The target is A-type ATP synthase subunit F from the Asgard group.

Target sequence: MKITAVADEDTVLGLKLAGVNETYIVNTPLEAESKIRELSTRSDVGLIIITEQLGSKIRKLIQDIIRKGVPIILEIPDKTGALKEAEDPIRELVKKAVGVDIKIGKHR

Starting binder: SSSTMEIILIFIKILVEAMETNDKEAIRKLLKEAKELLKKVKNPEEKKAIKIFVKLLEKLLKL

All structures and binding changes described here are computed predictions, not laboratory measurements.

## Variant 1

With I7L, F11Y and I12V, the binder is predicted to bind more weakly, so the starting design stays the running best. The variant cannot be placed reliably on the target. Binder I12 had rested against target L15, I49 and L74, and binder I7 against target I90. A shorter valine may underfill the hydrophobic patch at position 12, though no edit is isolated.

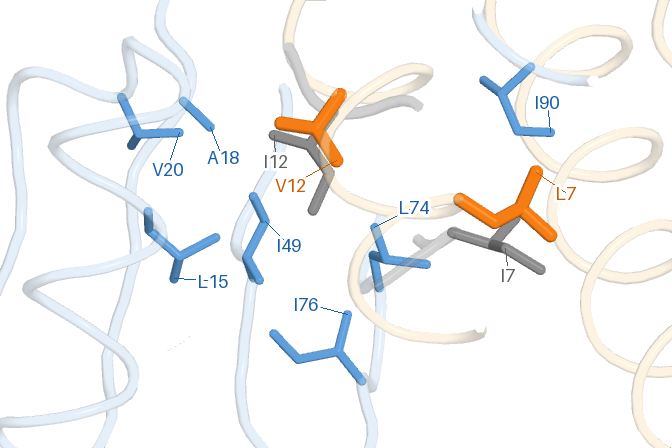
I12V and I7L overlaid on the earlier pose near target L15, I49, L74 and I90, with old side chains gray, new ones orange and target residues blue. Here and below, any dashes link polar atoms that lie close in one sampled model; some don't hold up in repeat predictions, and the text doesn't count them.

## Variant 2

M5V and I12N weaken the modelled interaction and are dropped. No dependable pose emerges. Valine has less reach than binder M5, which lay along target I76, P77 and K79, and asparagine brings a polar amide to the nonpolar site of binder I12. Either could account for the loss.

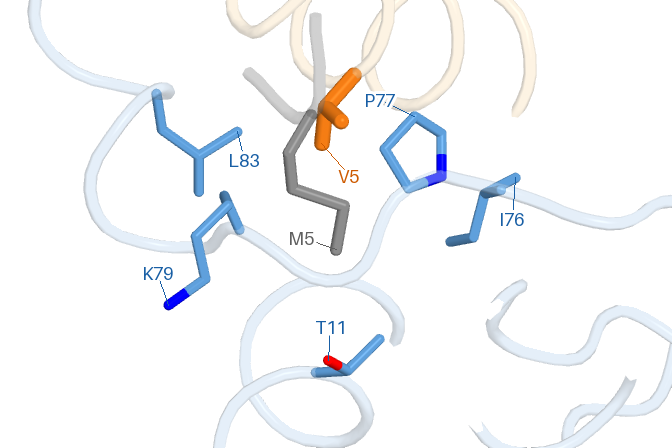
M5V with target T11, I76, P77 and K79.

## Variant 3

The K59F and L60I variant is expected to be a weaker binder and is set aside. In the binder's third helix, both original residues met target I72, and L60 also reached target M1. The variant's placement is uncertain, so contacts cannot show which edit matters.

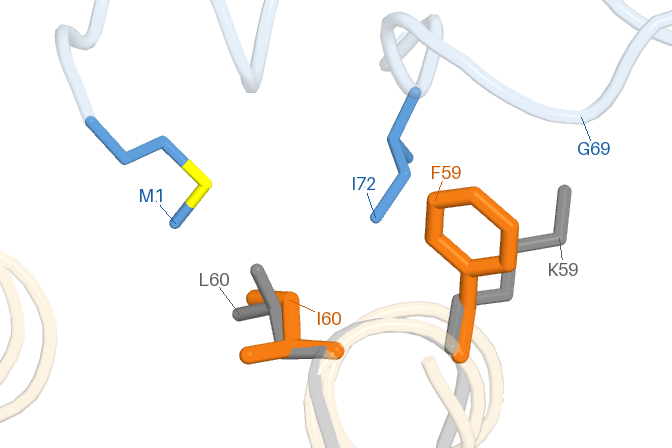
K59F and L60I overlaid on the earlier pose, with target M1, G69 and I72.

## Variant 4

I14T, A34I and L37Q leave the modelled interaction about the same, and the running best stands. Binder I14 had touched target V94, binder A34 had grazed target L93, and binder L37 had met target P89, I90 and L93. None of the replacements holds a contact, which suggests that this stretch of the target contributes little.

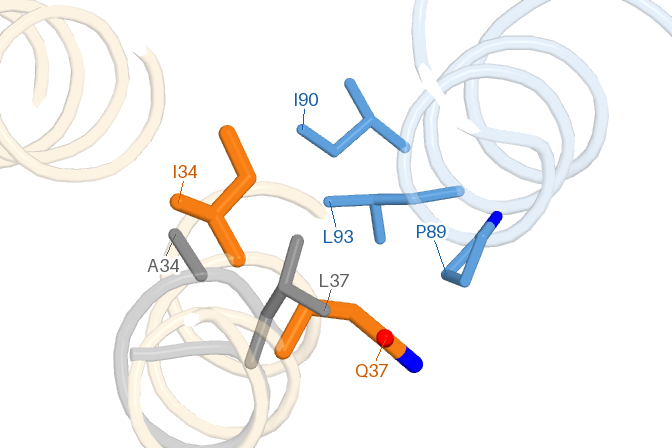
L37Q and A34I with target P89, I90 and L93.

## Variant 5

After L15Q, A18E and L60E, the binder is predicted to bind more weakly, and the edits are discarded. Its position on the target is unresolved. Glutamate at binder position 60 would put a charge against nonpolar target M1 and I72. Binder L15 and A18 had little or no target contact, but polar replacements might disturb the binder's own fold.

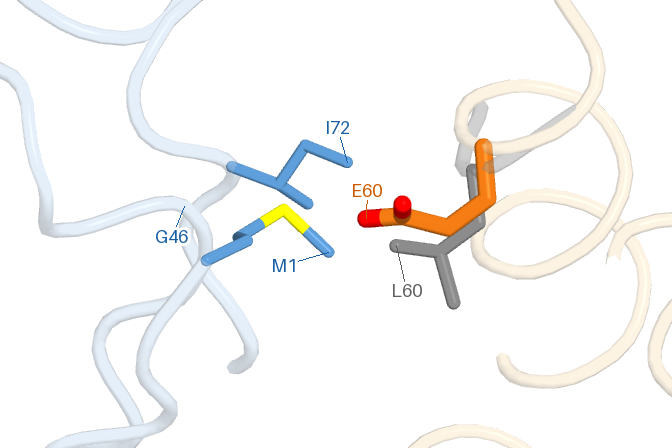
L60E overlaid on the earlier pose, with target M1, G46 and I72.

## Variant 6

I10K and L63V give what is expected to be a weaker binder, and neither is kept. There is no trustworthy pose. The binder's terminal L63 had covered target M1, V70 and I72, which valine may be too short to span. Binder I10, which becomes charged, had only brushed target A86 and I90.

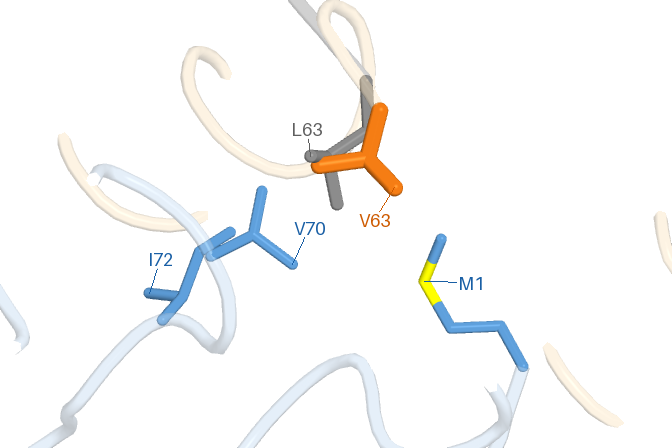
L63V with target M1, V70 and I72.

## Variant 7

M5F and K48R make the modelled interaction much stronger, and this variant becomes the running best. The binder shifts. Its F5 keeps methionine's contacts with target I76 and K79, and trades target P77 for T11 and D78. Binder R48 forms a salt bridge with target E52, where lysine had no lasting partner. A broad aromatic ring and a new charge pair are both plausible contributors.

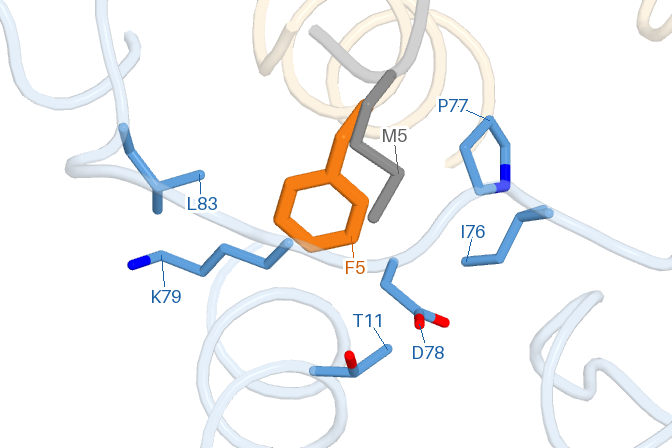
M5F with target T11, I76, P77, D78 and K79.

## Variant 8

With I52K alone, the binder is predicted to bind more tightly, and the edit is carried forward. Isoleucine in the binder's third helix had only skimmed target L74, E75 and P77. Lysine forms a salt bridge with target E52, so a positive charge appears to suit this acidic spot. The pose also adjusts, bringing binder F53 against target L74 and binder L56 against target I72.

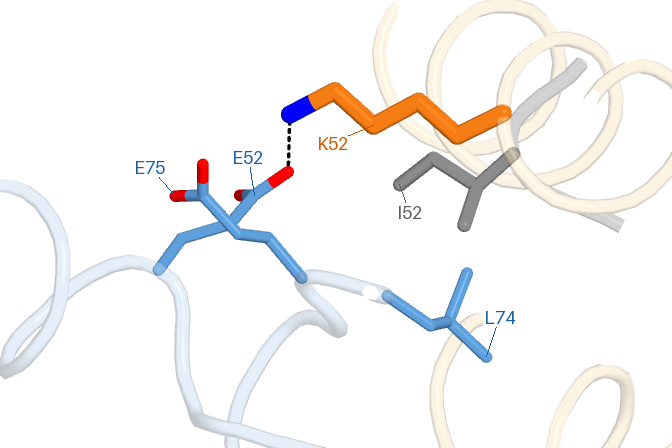
I52K with target E52, L74 and E75, the old binder overlaid on the new pose.

## Variant 9

K13G makes the modelled interaction much weaker and is not kept. Binder K13 had leaned on target A18, which glycine scarcely reaches. The lost contact and glycine's tendency to loosen a helix may both cost something in this particular sequence, although the contact change is small for so large an effect.

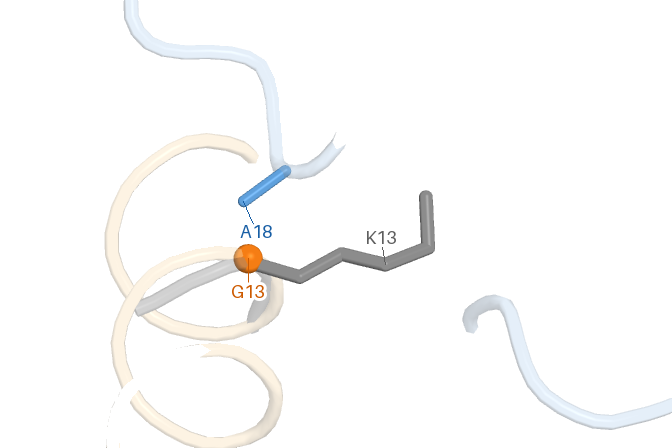
K13G with target A18, the old binder overlaid on the new pose.

## Variant 10

The L9D, E20N and F53K variant is expected to be a much weaker binder and is dropped. It finds no reliable placement. Binder L9 had sat against target G14 and L15, and binder F53 against target L74, so charging these nonpolar contacts is the likely problem. Binder E20 had only grazed target G19 and N21.

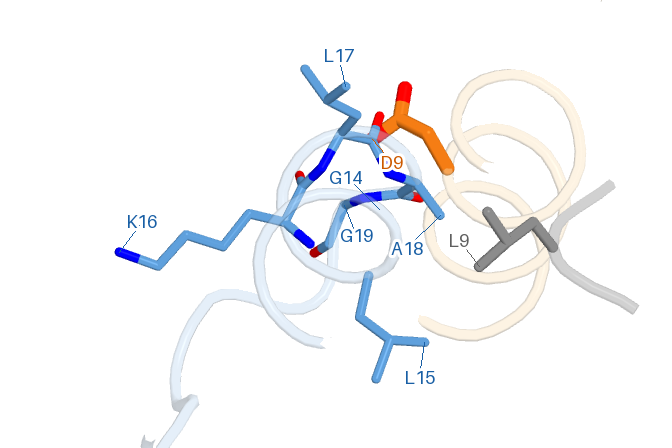
L9D overlaid on the earlier pose, with target G14, L15 and A18.

## Variant 11

F5L, V16E and L56M weaken the modelled interaction, leaving the running best in place. In a shifted pose, binder L5 only skims target I76, P77 and K79, where the ring had made fuller contact. Binder E16 still meets target I3 and G19, but brings a charge to a nonpolar surface. Binder M56 keeps leucine's partners, so the other edits are the likelier causes.

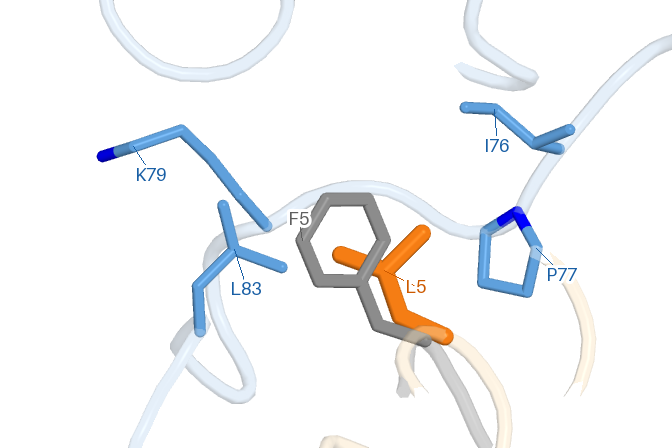
F5L with target I76, P77 and K79, the old binder overlaid on the new pose.

## Variant 12

With F5L, K52M and L56Q, the binder is predicted to bind much more weakly, and the edits are discarded. The pose is too uncertain to read. The binder gives up its ring at position 5 and the charge that paired K52 with target E52, while Q56 would set a polar group against target L47, I72 and L74. These costs may add up.

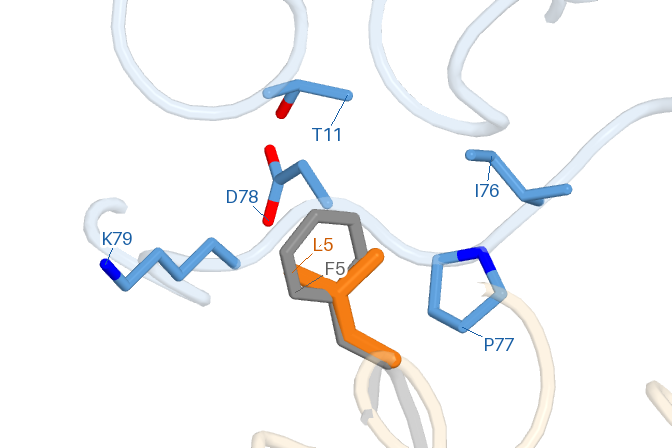
F5L overlaid on the earlier pose, with target T11, I76, D78 and K79.

## Variant 13

V16F yields what is expected to be a much weaker binder and is rejected. No convincing pose remains. Binder V16 had fitted against target I3 and G19. Glycine lets a helix approach closely, so there is probably no room for a ring, however hydrophobic.

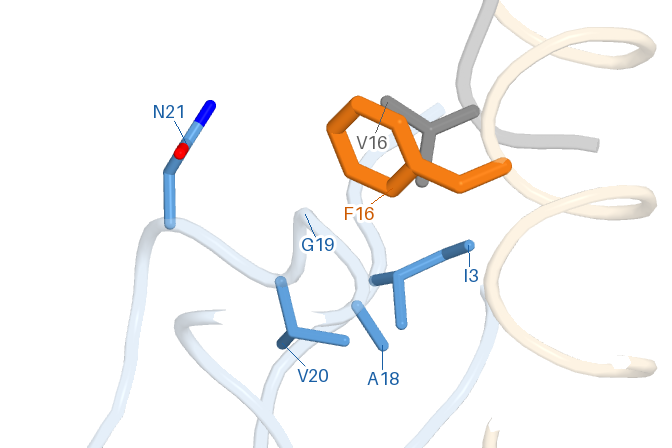
V16F with target I3, A18, G19 and V20.

## Variant 14

S3P, K13G and L56A strengthen the modelled interaction, and all are carried forward. Binder A56 keeps target L74 but lets go of target L47 and I72. Elsewhere, binder I12 gains target L74, binder V16 gains target V20 and binder L63 gains target I72, so a smaller residue at 56 may let the helices settle closer.

Binder P3 stays off the target, and binder G13 again hardly reaches target A18. Since K13G was harmful alone, the other edits apparently offset or remove its cost.

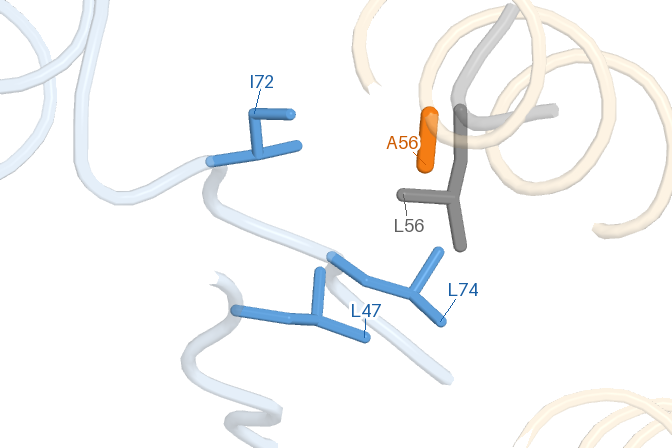
L56A with target L47, I72 and L74.

## Variant 15

F5Y and R48N leave the modelled interaction essentially unchanged and are not adopted. As the pose shifts, binder Y5 keeps target D78 and K79 and exchanges target T11 for P77. Binder N48 loses the salt bridge to target E52. Unless the effects cancel, either ring serves, and the R48 bridge is dispensable with binder K52 present.

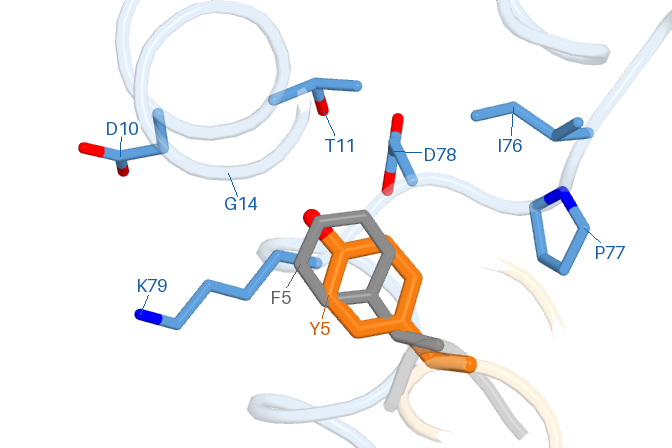
F5Y with target T11, P77, D78 and K79.

## Variant 16

After L15Y, M19E and A56I, the binder is predicted to bind much more weakly, so the running best stands. Binder Y15 and E19 both lie against target M1 and I3, bringing bulk and charge to a hydrophobic patch. Binder I56 adds target I72, while binder V16 loses target V20. Crowding or a poorly solvated glutamate could outweigh the added contacts.

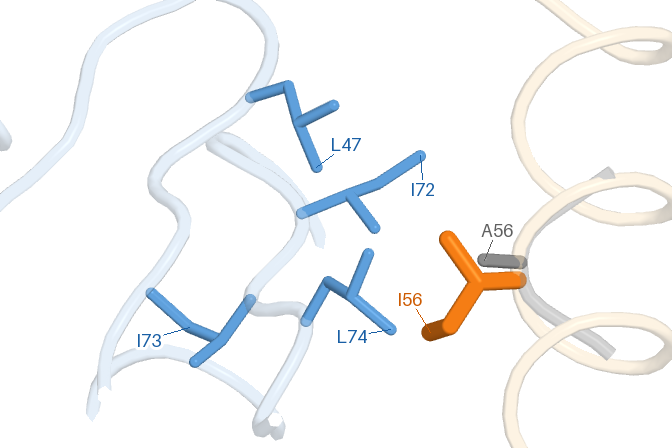
A56I with target L47, I72 and L74, the old binder overlaid on the new pose.

## Variant 17

The I8M and M19V variant is expected to be a stronger binder and becomes the running best. Both positions keep their partners: target I76 for binder M8, and target M1 and I3 for binder V19. Binder S1, F5 and I12's neighbouring helix surface may simply seat better, as S1 gains target K79 and F5 regains target I76. Binder L60 also takes over target M1 from binder L63. Neither edit can be credited alone.

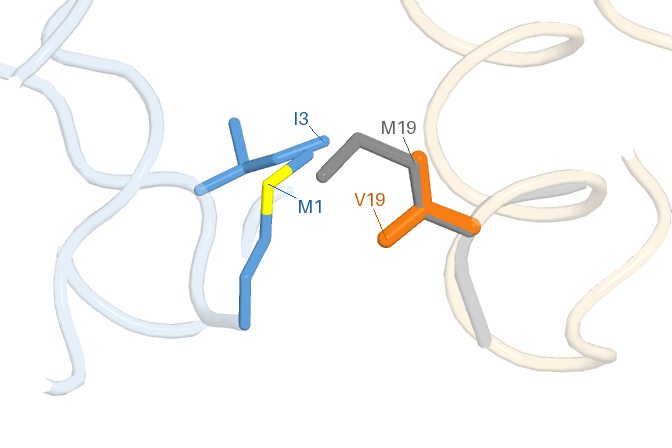
M19V with target M1 and I3, the old binder overlaid on the new pose.

## Variant 18

With T4A, L37K and L60I, the modelled interaction gets stronger, and the edits are kept. Binder A4 still meets target P77, which binder E45 now reaches too, and binder I60 retains target M1 and I72. Binder K37 gives up leucine's contacts with target I90, L93 and V94, again suggesting that they are dispensable. The contacts do not clearly explain the gain. L60I is evidently tolerated here, so the loss in variant 3 may reflect K59F or the earlier background.

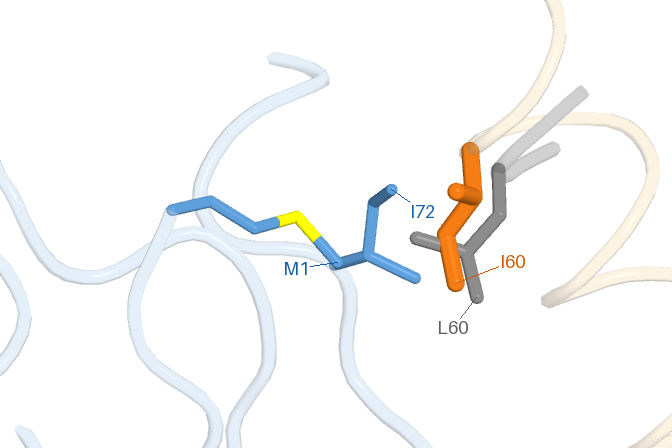
L60I with target M1 and I72.

## Variant 19

F11M, K29R and K47R are predicted to leave binding about the same and are not kept. None of these binder positions holds a target contact before or after. Binder S2 loses target A82 and binder E45 loses target P77, at no evident cost.

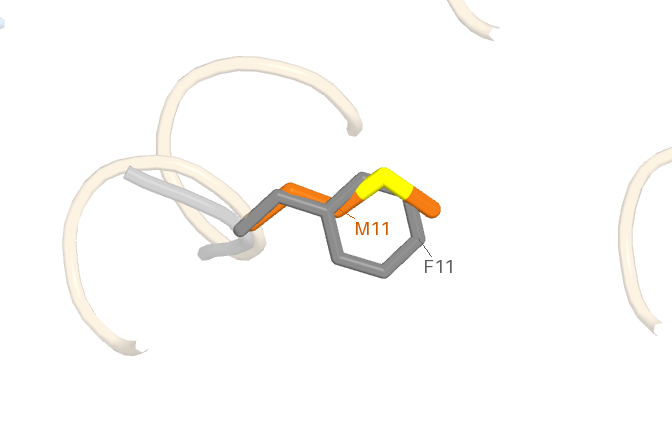
F11M, with no target residue close enough to be drawn.

## The final design

Variant 18 is the best overall and is predicted to bind much more tightly than the start, with a confidently modelled interface. It carries S3P, T4A, M5F, I8M, K13G, M19V, L37K, K48R, I52K, L56A and L60I.

Final binder: SSPAFEIMLIFIGILVEAVETNDKEAIRKLLKEAKEKLKKVKNPEEKRAIKKFVKALEKILKL

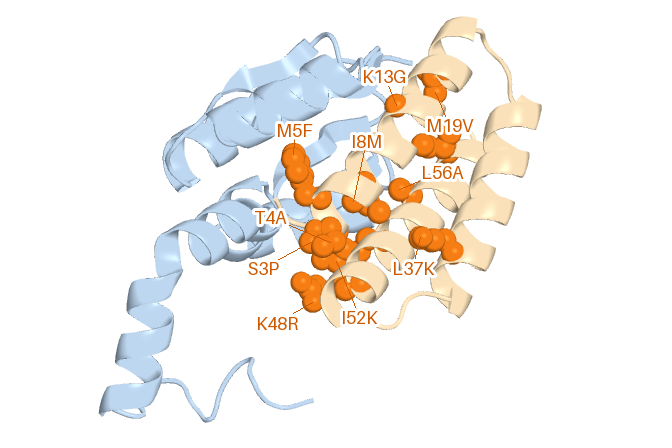
The final complex, with the target pale blue, the binder pale orange and side chains that differ from the start as orange spheres.

## What the target wants

The predictions favor a mostly hydrophobic face built from the binder's first and third helices. In the first, they favor an aromatic ring at position 5 against target T11, I76, D78 and K79. Nonpolar residues at 8, 9 and 12 cover target G14, L15, I49, L74 and I76. Compact ones suit position 16, by target G19 and V20, and position 19, by target M1 and I3.

In the third helix, the clearest preference is for a positive charge at binder position 52, where lysine pairs with target E52 and E75 in the final design. Arginine at 48 appears optional. The favored designs keep binder F53 against target L74, a small residue at 56, and aliphatic residues at 60 and 63 around target M1 and I72.

The predictions argue against a bulky ring at binder position 16 and against charged or polar groups on the hydrophobic face, though the latter evidence comes from combined edits. Glycine at 13 is risky, having been tolerated only alongside other changes. Contacts with target P89 to V94 appear unnecessary.